# A nanobody on the helical face of a bacterial globin-domain protein

The surface this binder covers is mostly one side of a helix, where greasy and aromatic side chains sit among polar and positively charged ones. The target is a globin domain-containing protein from Pseudoalteromonas, and the binder is a nanobody, a single antibody domain that makes contact mainly through three loops, CDR1, CDR2 and CDR3. Structures and outcomes here are computed, not measured: each predicted change in binding reflects how a structure prediction model rates that variant's interface.

Target sequence: MSLSTAQKRLLQQNIKHLKPNFHQFTLQFHTLANKHSLHMTLPSQESINRRSYLLFCALNKVVMHLDDLKQVTPFIEYLANNLSFLNVTSQDIDNLTNAFMKTVESMQEPMSEQLKDAWQLATRLFANIVKCYLFSYSNVIPLQDNFAVRRTS

Starting binder sequence: QVQLVESGGGLVQPGGSLRLSCAASGFTSDALVIGWYRQAPGKQRELVARFIALVIKEYADSVKGRFTISGDNAKNTVYLQMNSLKPEDTAVYYCNAKEFSSSGSRGAYEYWGQGTQVTVSS

Residues are numbered sequentially along each chain, not by an antibody scheme. In the starting model, the binder's CDR2 lies along the target's Leu125, Asn128, Ile129, Cys132 and Tyr133. Its CDR1 touches the target's Lys131 and Cys132, while Phe100 in CDR3 packs against Cys132, Phe135 and Ser136. Each variant below is compared with the current lead, which at first is this starting design.

## 1. E58W

This edit replaces Glu58, in the binder's CDR2, with tryptophan. It is predicted to be strongly damaging, and the lead stays as it is. In the lead, Glu58 hydrogen-bonds to the target's Tyr133, although it also sits near Glu77, a like charge. With Trp58 the model finds no placement it trusts, so the new contacts can't be read. A likely reason is that a bulky aromatic ring replaces a small, charged group that was already engaged with Tyr133.

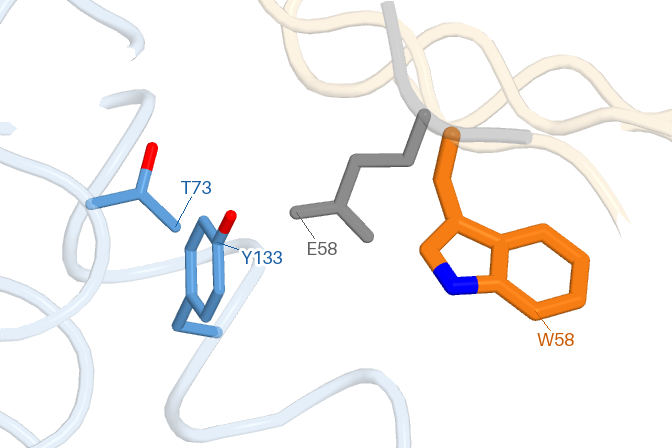
Close-up of E58W, with the old side chain in gray, the new one in orange and the target's Thr73 and Tyr133 in blue. Throughout, dashed lines are the polar contacts of just the one model drawn; a bond that most other predictions lack is treated as absent in the text.

## 2. V33I/L54G/S105P

Three edits arrive together: V33I in CDR1, L54G in CDR2 and S105P in CDR3. The variant is predicted to bind more tightly, and it becomes the current lead. Residue 33 packs on the target's Cys132 before and after, with isoleucine slightly larger than valine. Residue 54 has no steady target contact either way. Ser105 only grazes Thr89, Ser90 and Arg151, and Pro105 only grazes Phe147. The pose also shifts, and the binder's Ser102 gains hydrogen bonds to the target's Ser90 and Asp94. Those new bonds may contribute, but nothing here shows which edit matters.

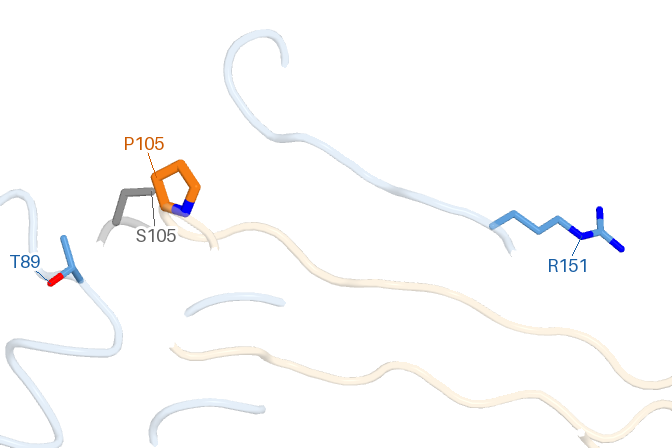
Close-up of S105P, with the target's Thr89 and Arg151.

## 3. F100W/Y109T/Y111F

All three edits fall in CDR3. Together they are predicted to destabilize the complex severely, so the lead is kept. Phe100 is the only one of the three with steady contacts in the lead, packing on the target's Cys132, Phe135 and Ser136. Tyr109 and Tyr111 have none. The variant yields no trustworthy pose, so the replacements can't be judged by their contacts. Disturbing the Phe100 packing is a plausible cause, but the combination doesn't isolate it.

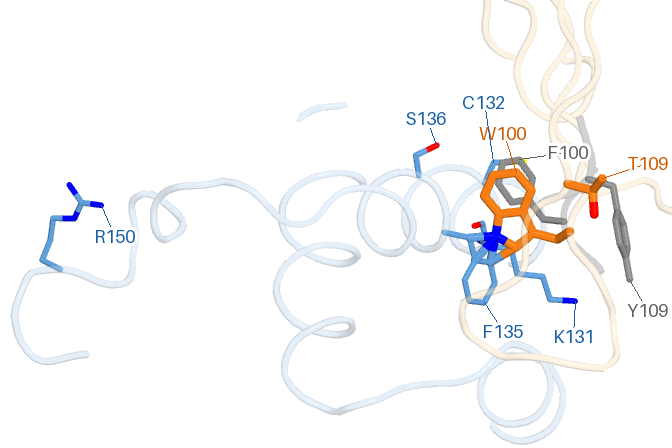
Close-up of F100W and Y109T, with the target's Lys131, Cys132, Phe135, Ser136 and Arg150.

## 4. S101P

Here Ser101, in CDR3, becomes proline. The edit is predicted to be advantageous, and this variant is the new lead. The contacts don't explain the gain: residue 101 only brushes the target's Ser90 before and after, the pose shifts, and the neighbouring Ser102 actually loses its hydrogen bond to Ser90. Proline restricts the backbone, so it may help by steadying the loop.

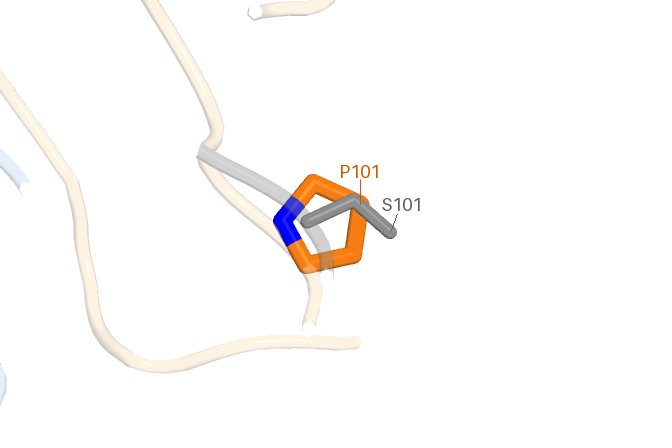
Close-up of S101P, with no target residue close enough to be drawn.

## 5. Y109D

Tyr109, late in CDR3, is exchanged for aspartate. The edit is predicted to be tolerated, with binding about the same, and the lead is not replaced. In the lead, Tyr109 packs on the target's Leu143. Asp109 has no steady contact, as expected of a small charged group beside a greasy one. The pose shifts too, and the binder's Asp30 loses a hydrogen bond to the target's Asn128. That these losses cost so little suggests that the Tyr109 contact carries little weight in this lead.

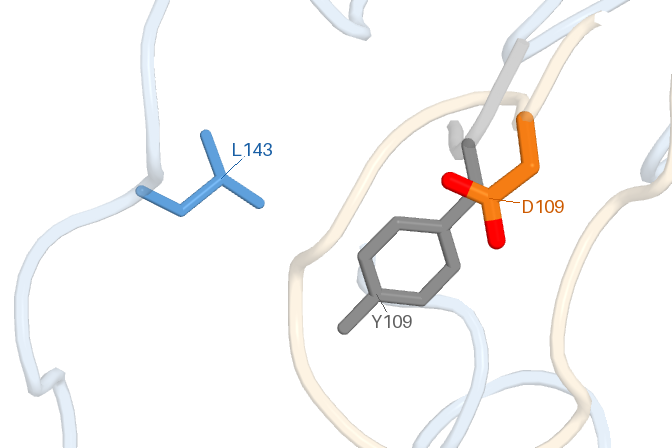
Close-up of Y109D, with the target's Leu143.

## 6. D30G/I52V/A108S

This variant changes one residue in each loop: D30G in CDR1, I52V in CDR2 and A108S in CDR3. It is predicted to bind far more weakly and is set aside. Asp30 is busy in the lead, forming a salt bridge with the target's Arg124 and hydrogen-bonding to Asn128 through both its backbone and its side chain. Ile52 packs on Cys132 and Tyr133, and Ala108 lightly touches Ile141. No confident pose emerges for the variant. Glycine has no side chain to pair with Arg124, which may account for part of the loss, though the other two edits can't be cleared.

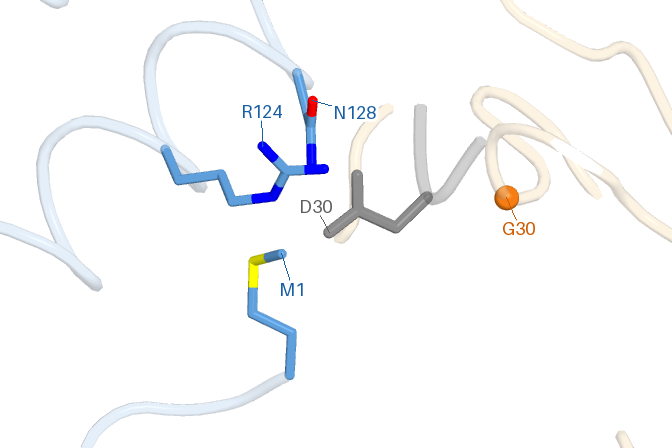
Close-up of D30G, laid onto the earlier design's pose, with the target's Met1, Arg124 and Asn128.

## 7. P101L

The proline at position 101 is replaced by leucine. The variant is predicted to bind more weakly, and the lead stands. Pro101 makes only slight contact with the target's Ser90, whereas Leu101 gains a hydrogen bond to it through its backbone. Elsewhere, the binder's Glu58 comes close to the target's Glu77, placing two negative charges near each other. That repulsion, or the loss of proline's stiffness, could outweigh the new bond.

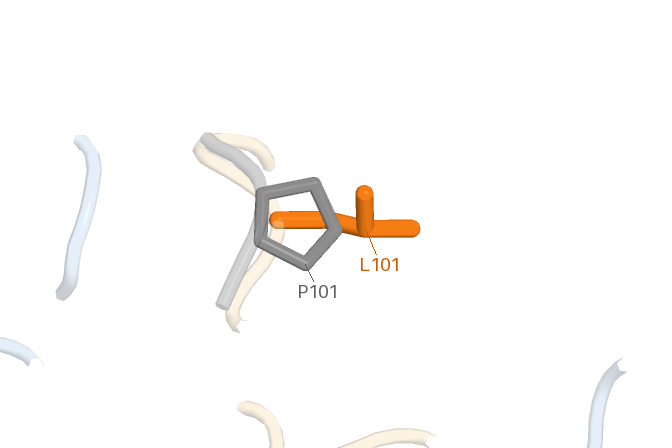
Close-up of P101L, with no target residue close enough to be drawn.

## 8. E110Y

Glu110, near the end of CDR3, becomes tyrosine. This is predicted to be damaging, and the lead is unchanged. Glu110 has a slight contact with the target's Val140, and Tyr110 trades it for equally slight ones with Pro142 and Leu143. Such small differences don't explain the loss.

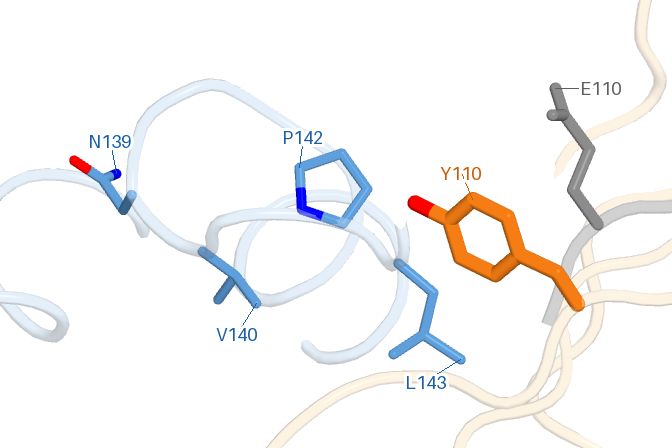
Close-up of E110Y, with the target's Asn139, Val140, Pro142 and Leu143.

## 9. D30L/I56L/P101I

The edits are D30L in CDR1, I56L in CDR2 and P101I in CDR3. A large loss of binding is predicted, and the lead holds its place. Asp30 again starts with its salt bridge to the target's Arg124 and its hydrogen bonds to Asn128, Ile56 packs on Ile129, and Pro101 grazes Ser90. The variant has no reliable pose. Leucine can't supply the negative charge that pairs with Arg124, a likely contributor, but the three effects remain tangled.

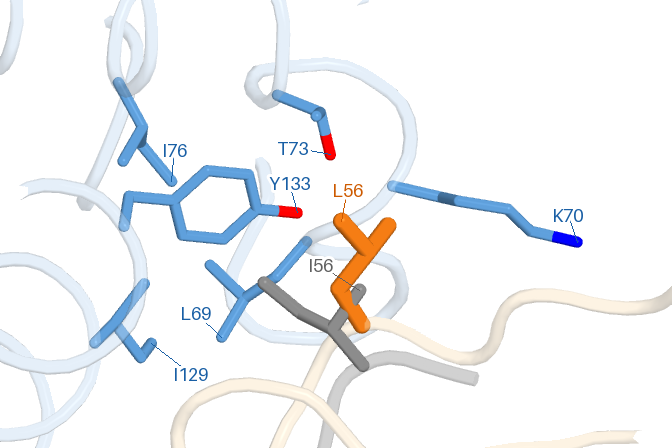
Close-up of I56L, laid onto the earlier design's pose, with the target's Leu69, Lys70, Thr73, Ile76, Ile129 and Tyr133.

## 10. A53P

Ala53, in CDR2, is changed to proline. On its own this edit is predicted to be strongly damaging, and it is not carried forward. Ala53 packs on the target's Asn128 and Ile129, a spot where a small side chain evidently fits. Pro53 gives no confident pose. Its larger, rigid ring may be hard to accommodate so close to the helix.

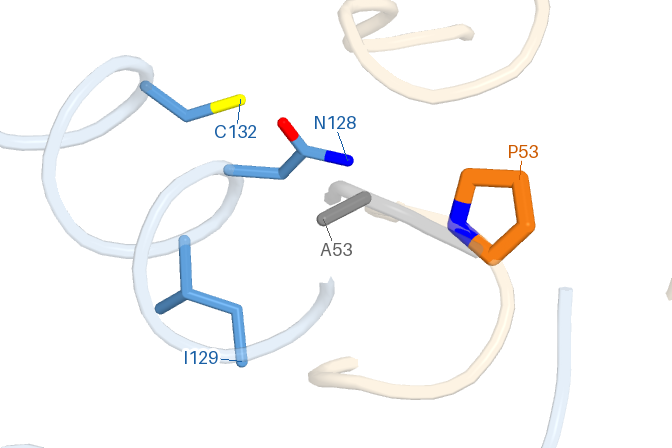
Close-up of A53P, laid onto the earlier design's pose, with the target's Asn128, Ile129 and Cys132.

## 11. D30R/I52W/F100M

One edit falls in each loop: D30R in CDR1, I52W in CDR2 and F100M in CDR3. The variant is predicted to bind much more weakly, leaving the lead in place. The binder settles in a different pose. Arg30 only skims the target's Cys132, Tyr133 and Ser136, Trp52 leaves Cys132 and Tyr133 for Met1, and Met100 packs on Ile129, Cys132 and Tyr133. Arginine puts a positive charge where Asp30 had paired with the positive Arg124, which could help push the binder out of its old position. The other two edits may do so as well.

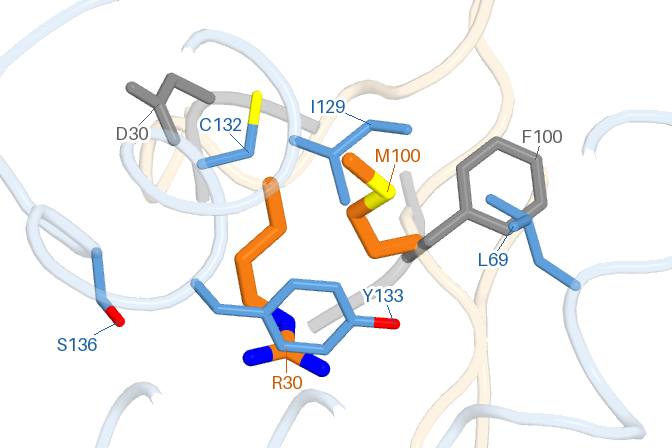
Close-up of F100M and D30R, with the old binder laid onto the new pose and the target's Leu69, Ile129, Cys132, Tyr133 and Ser136.

## 12. D30M/K98F/E110M

D30M changes CDR1, while K98F and E110M change CDR3. Together they are predicted to destabilize the complex strongly, and the lead remains. Asp30 brings the salt bridge and hydrogen bonds already described, Lys98 has no steady contact, and Glu110 lightly touches the target's Val140. No confident pose is found for the replacements. All three edits remove a charge, and the one at Asp30 breaks a known pairing, but the share due to each is unknown.

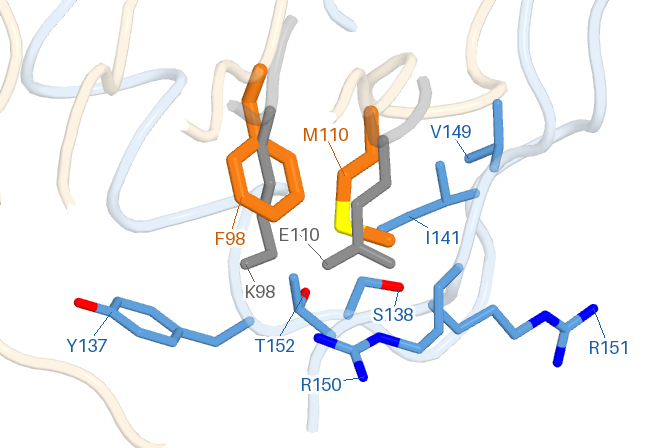
Close-up of E110M and K98F, with the target's Tyr137, Ser138, Ile141, Val149, Arg150, Arg151 and Thr152.

## 13. R106I

Arg106, in CDR3, gives way to isoleucine. The edit is predicted to be damaging, and the lead is retained. Arg106 makes only slight contact with the target's Thr89, while Ile106 packs on Phe135. Gaining a greasy contact yet losing predicted affinity is not something these contacts explain.

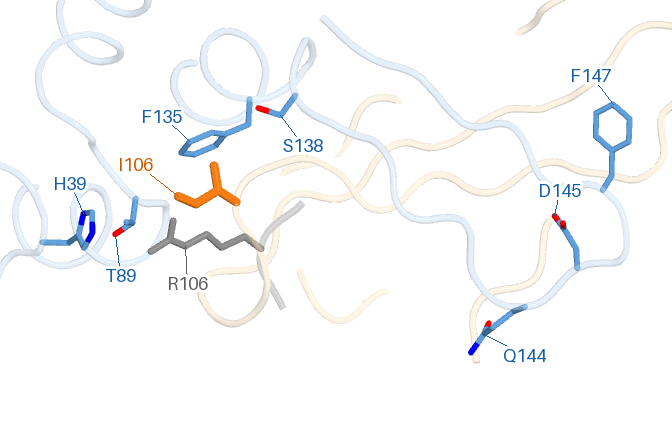
Close-up of R106I, with the target's His39, Thr89, Phe135, Ser138, Gln144, Asp145 and Phe147.

## 14. I33V/A53V/P105T

I33V returns CDR1 to its starting residue, A53V enlarges a CDR2 side chain, and P105T alters CDR3. The combination is predicted to be strongly damaging, so the lead is untouched. Val33 still packs on the target's Cys132. Val53 keeps Asn128 and Ile129 and adds Leu125, while Thr105 gains a backbone-to-backbone hydrogen bond with Ser90. Against this, the binder's Val55 loses its packing on Ile129. The larger Val53 may crowd its neighbour, but no single edit can be blamed.

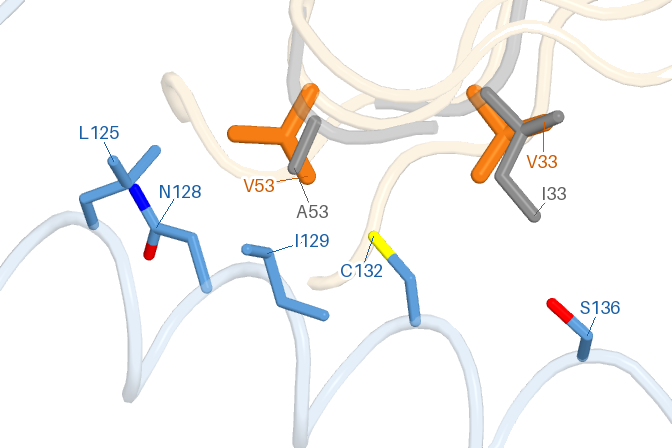
Close-up of A53V and I33V, with the target's Leu125, Asn128, Ile129, Cys132 and Ser136.

## 15. F100W

Now the tryptophan at position 100 is tried alone. It is predicted to be strongly damaging, and the lead stays. Phe100 packs on the target's Cys132, Phe135 and Ser136, but Trp100 keeps only Phe135. Asp30 loses its hydrogen bonds to Asn128, and Ser102 loses its bond to Asp94. The larger ring probably fits poorly here. This edit alone is enough for a large predicted loss, whatever Y109T and Y111F added in the earlier combination.

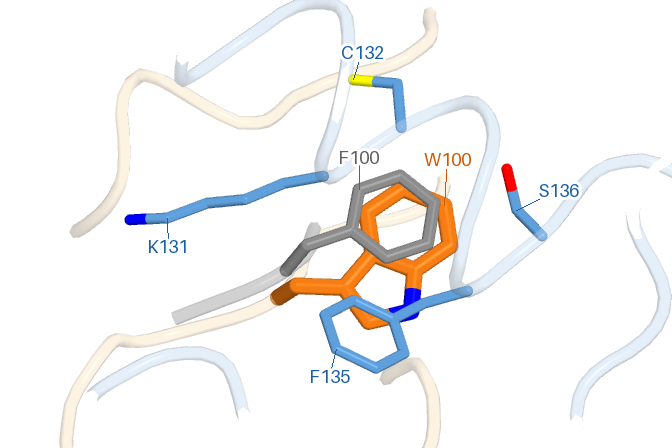
Close-up of F100W, with the target's Lys131, Cys132, Phe135 and Ser136.

## 16. G104L

Gly104, in CDR3, becomes leucine. The variant is predicted to bind much more tightly and takes over as the lead. Gly104 has no steady target contact, while Leu104 packs on the target's Ile141, one greasy side chain against another. Nearby contacts fill in too: Phe100 adds Lys131, and Pro105 packs on Thr89 and forms a backbone-to-backbone hydrogen bond with Ser90. The new hydrophobic contact probably helps to anchor the loop.

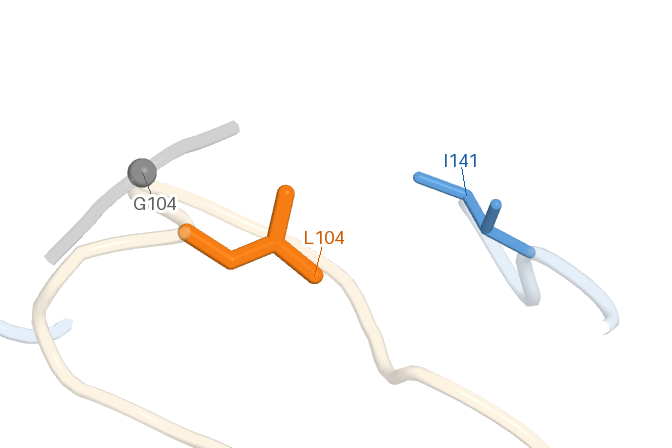
Close-up of G104L, with the old binder laid onto the new pose and the target's Ile141.

## The final design

The last variant is the overall best, and is predicted to bind far more tightly than the start. It carries V33I, L54G, S101P, G104L and S105P.

Final binder sequence: QVQLVESGGGLVQPGGSLRLSCAASGFTSDALIIGWYRQAPGKQRELVARFIAGVIKEYADSVKGRFTISGDNAKNTVYLQMNSLKPEDTAVYYCNAKEFPSSLPRGAYEYWGQGTQVTVSS

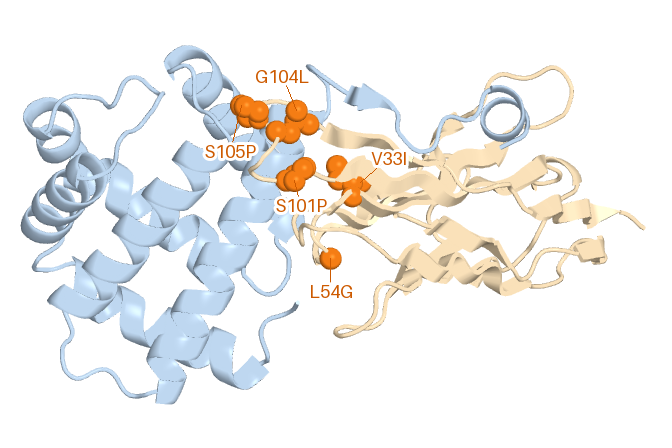
The whole final complex, with the target in pale blue, the binder in pale orange and the side chains that differ from the start as orange spheres.

## What this target wants from a binder

The predictions favor a binder that lays small and medium greasy side chains along the target's helix and fixes its edges with charge. At position 100 they favor phenylalanine, packed on Lys131, Cys132, Phe135 and Ser136. Tryptophan alone is costly there, and methionine appears only in a losing combination. At position 53 a small alanine suits Asn128 and Ile129. Proline is clearly disfavored, and valine is suspect but untested alone. Ile33, Ile52, Val55 and Ile56 supply the rest of the greasy surface in CDR1 and CDR2.

Asp30 faces Arg124 and Asn128, and a negative charge looks valuable there. Every variant that removes it fares far worse, though always alongside other edits. Glu58 ends in a salt bridge with Lys70 and a hydrogen bond to Tyr133, and tryptophan is a poor substitute.

In CDR3, leucine at 104 is the clearest gain, reaching Ile141. Proline at 101 is favored over both serine and leucine, probably for its effect on the loop rather than for contacts. Arg106 and Glu110 are better kept than changed to isoleucine and tyrosine. In the final model, Arg106 reaches the backbone of Asn87 and Val88, and the backbones of Ala108 and Glu110 pair with the target's Asn139, Ile141 and Leu143. Position 109 looks more forgiving, at least in the lead where it was tested. Above all, the predictions advise against oversized or rigid side chains against the helix, and against giving up the charge that meets Arg124.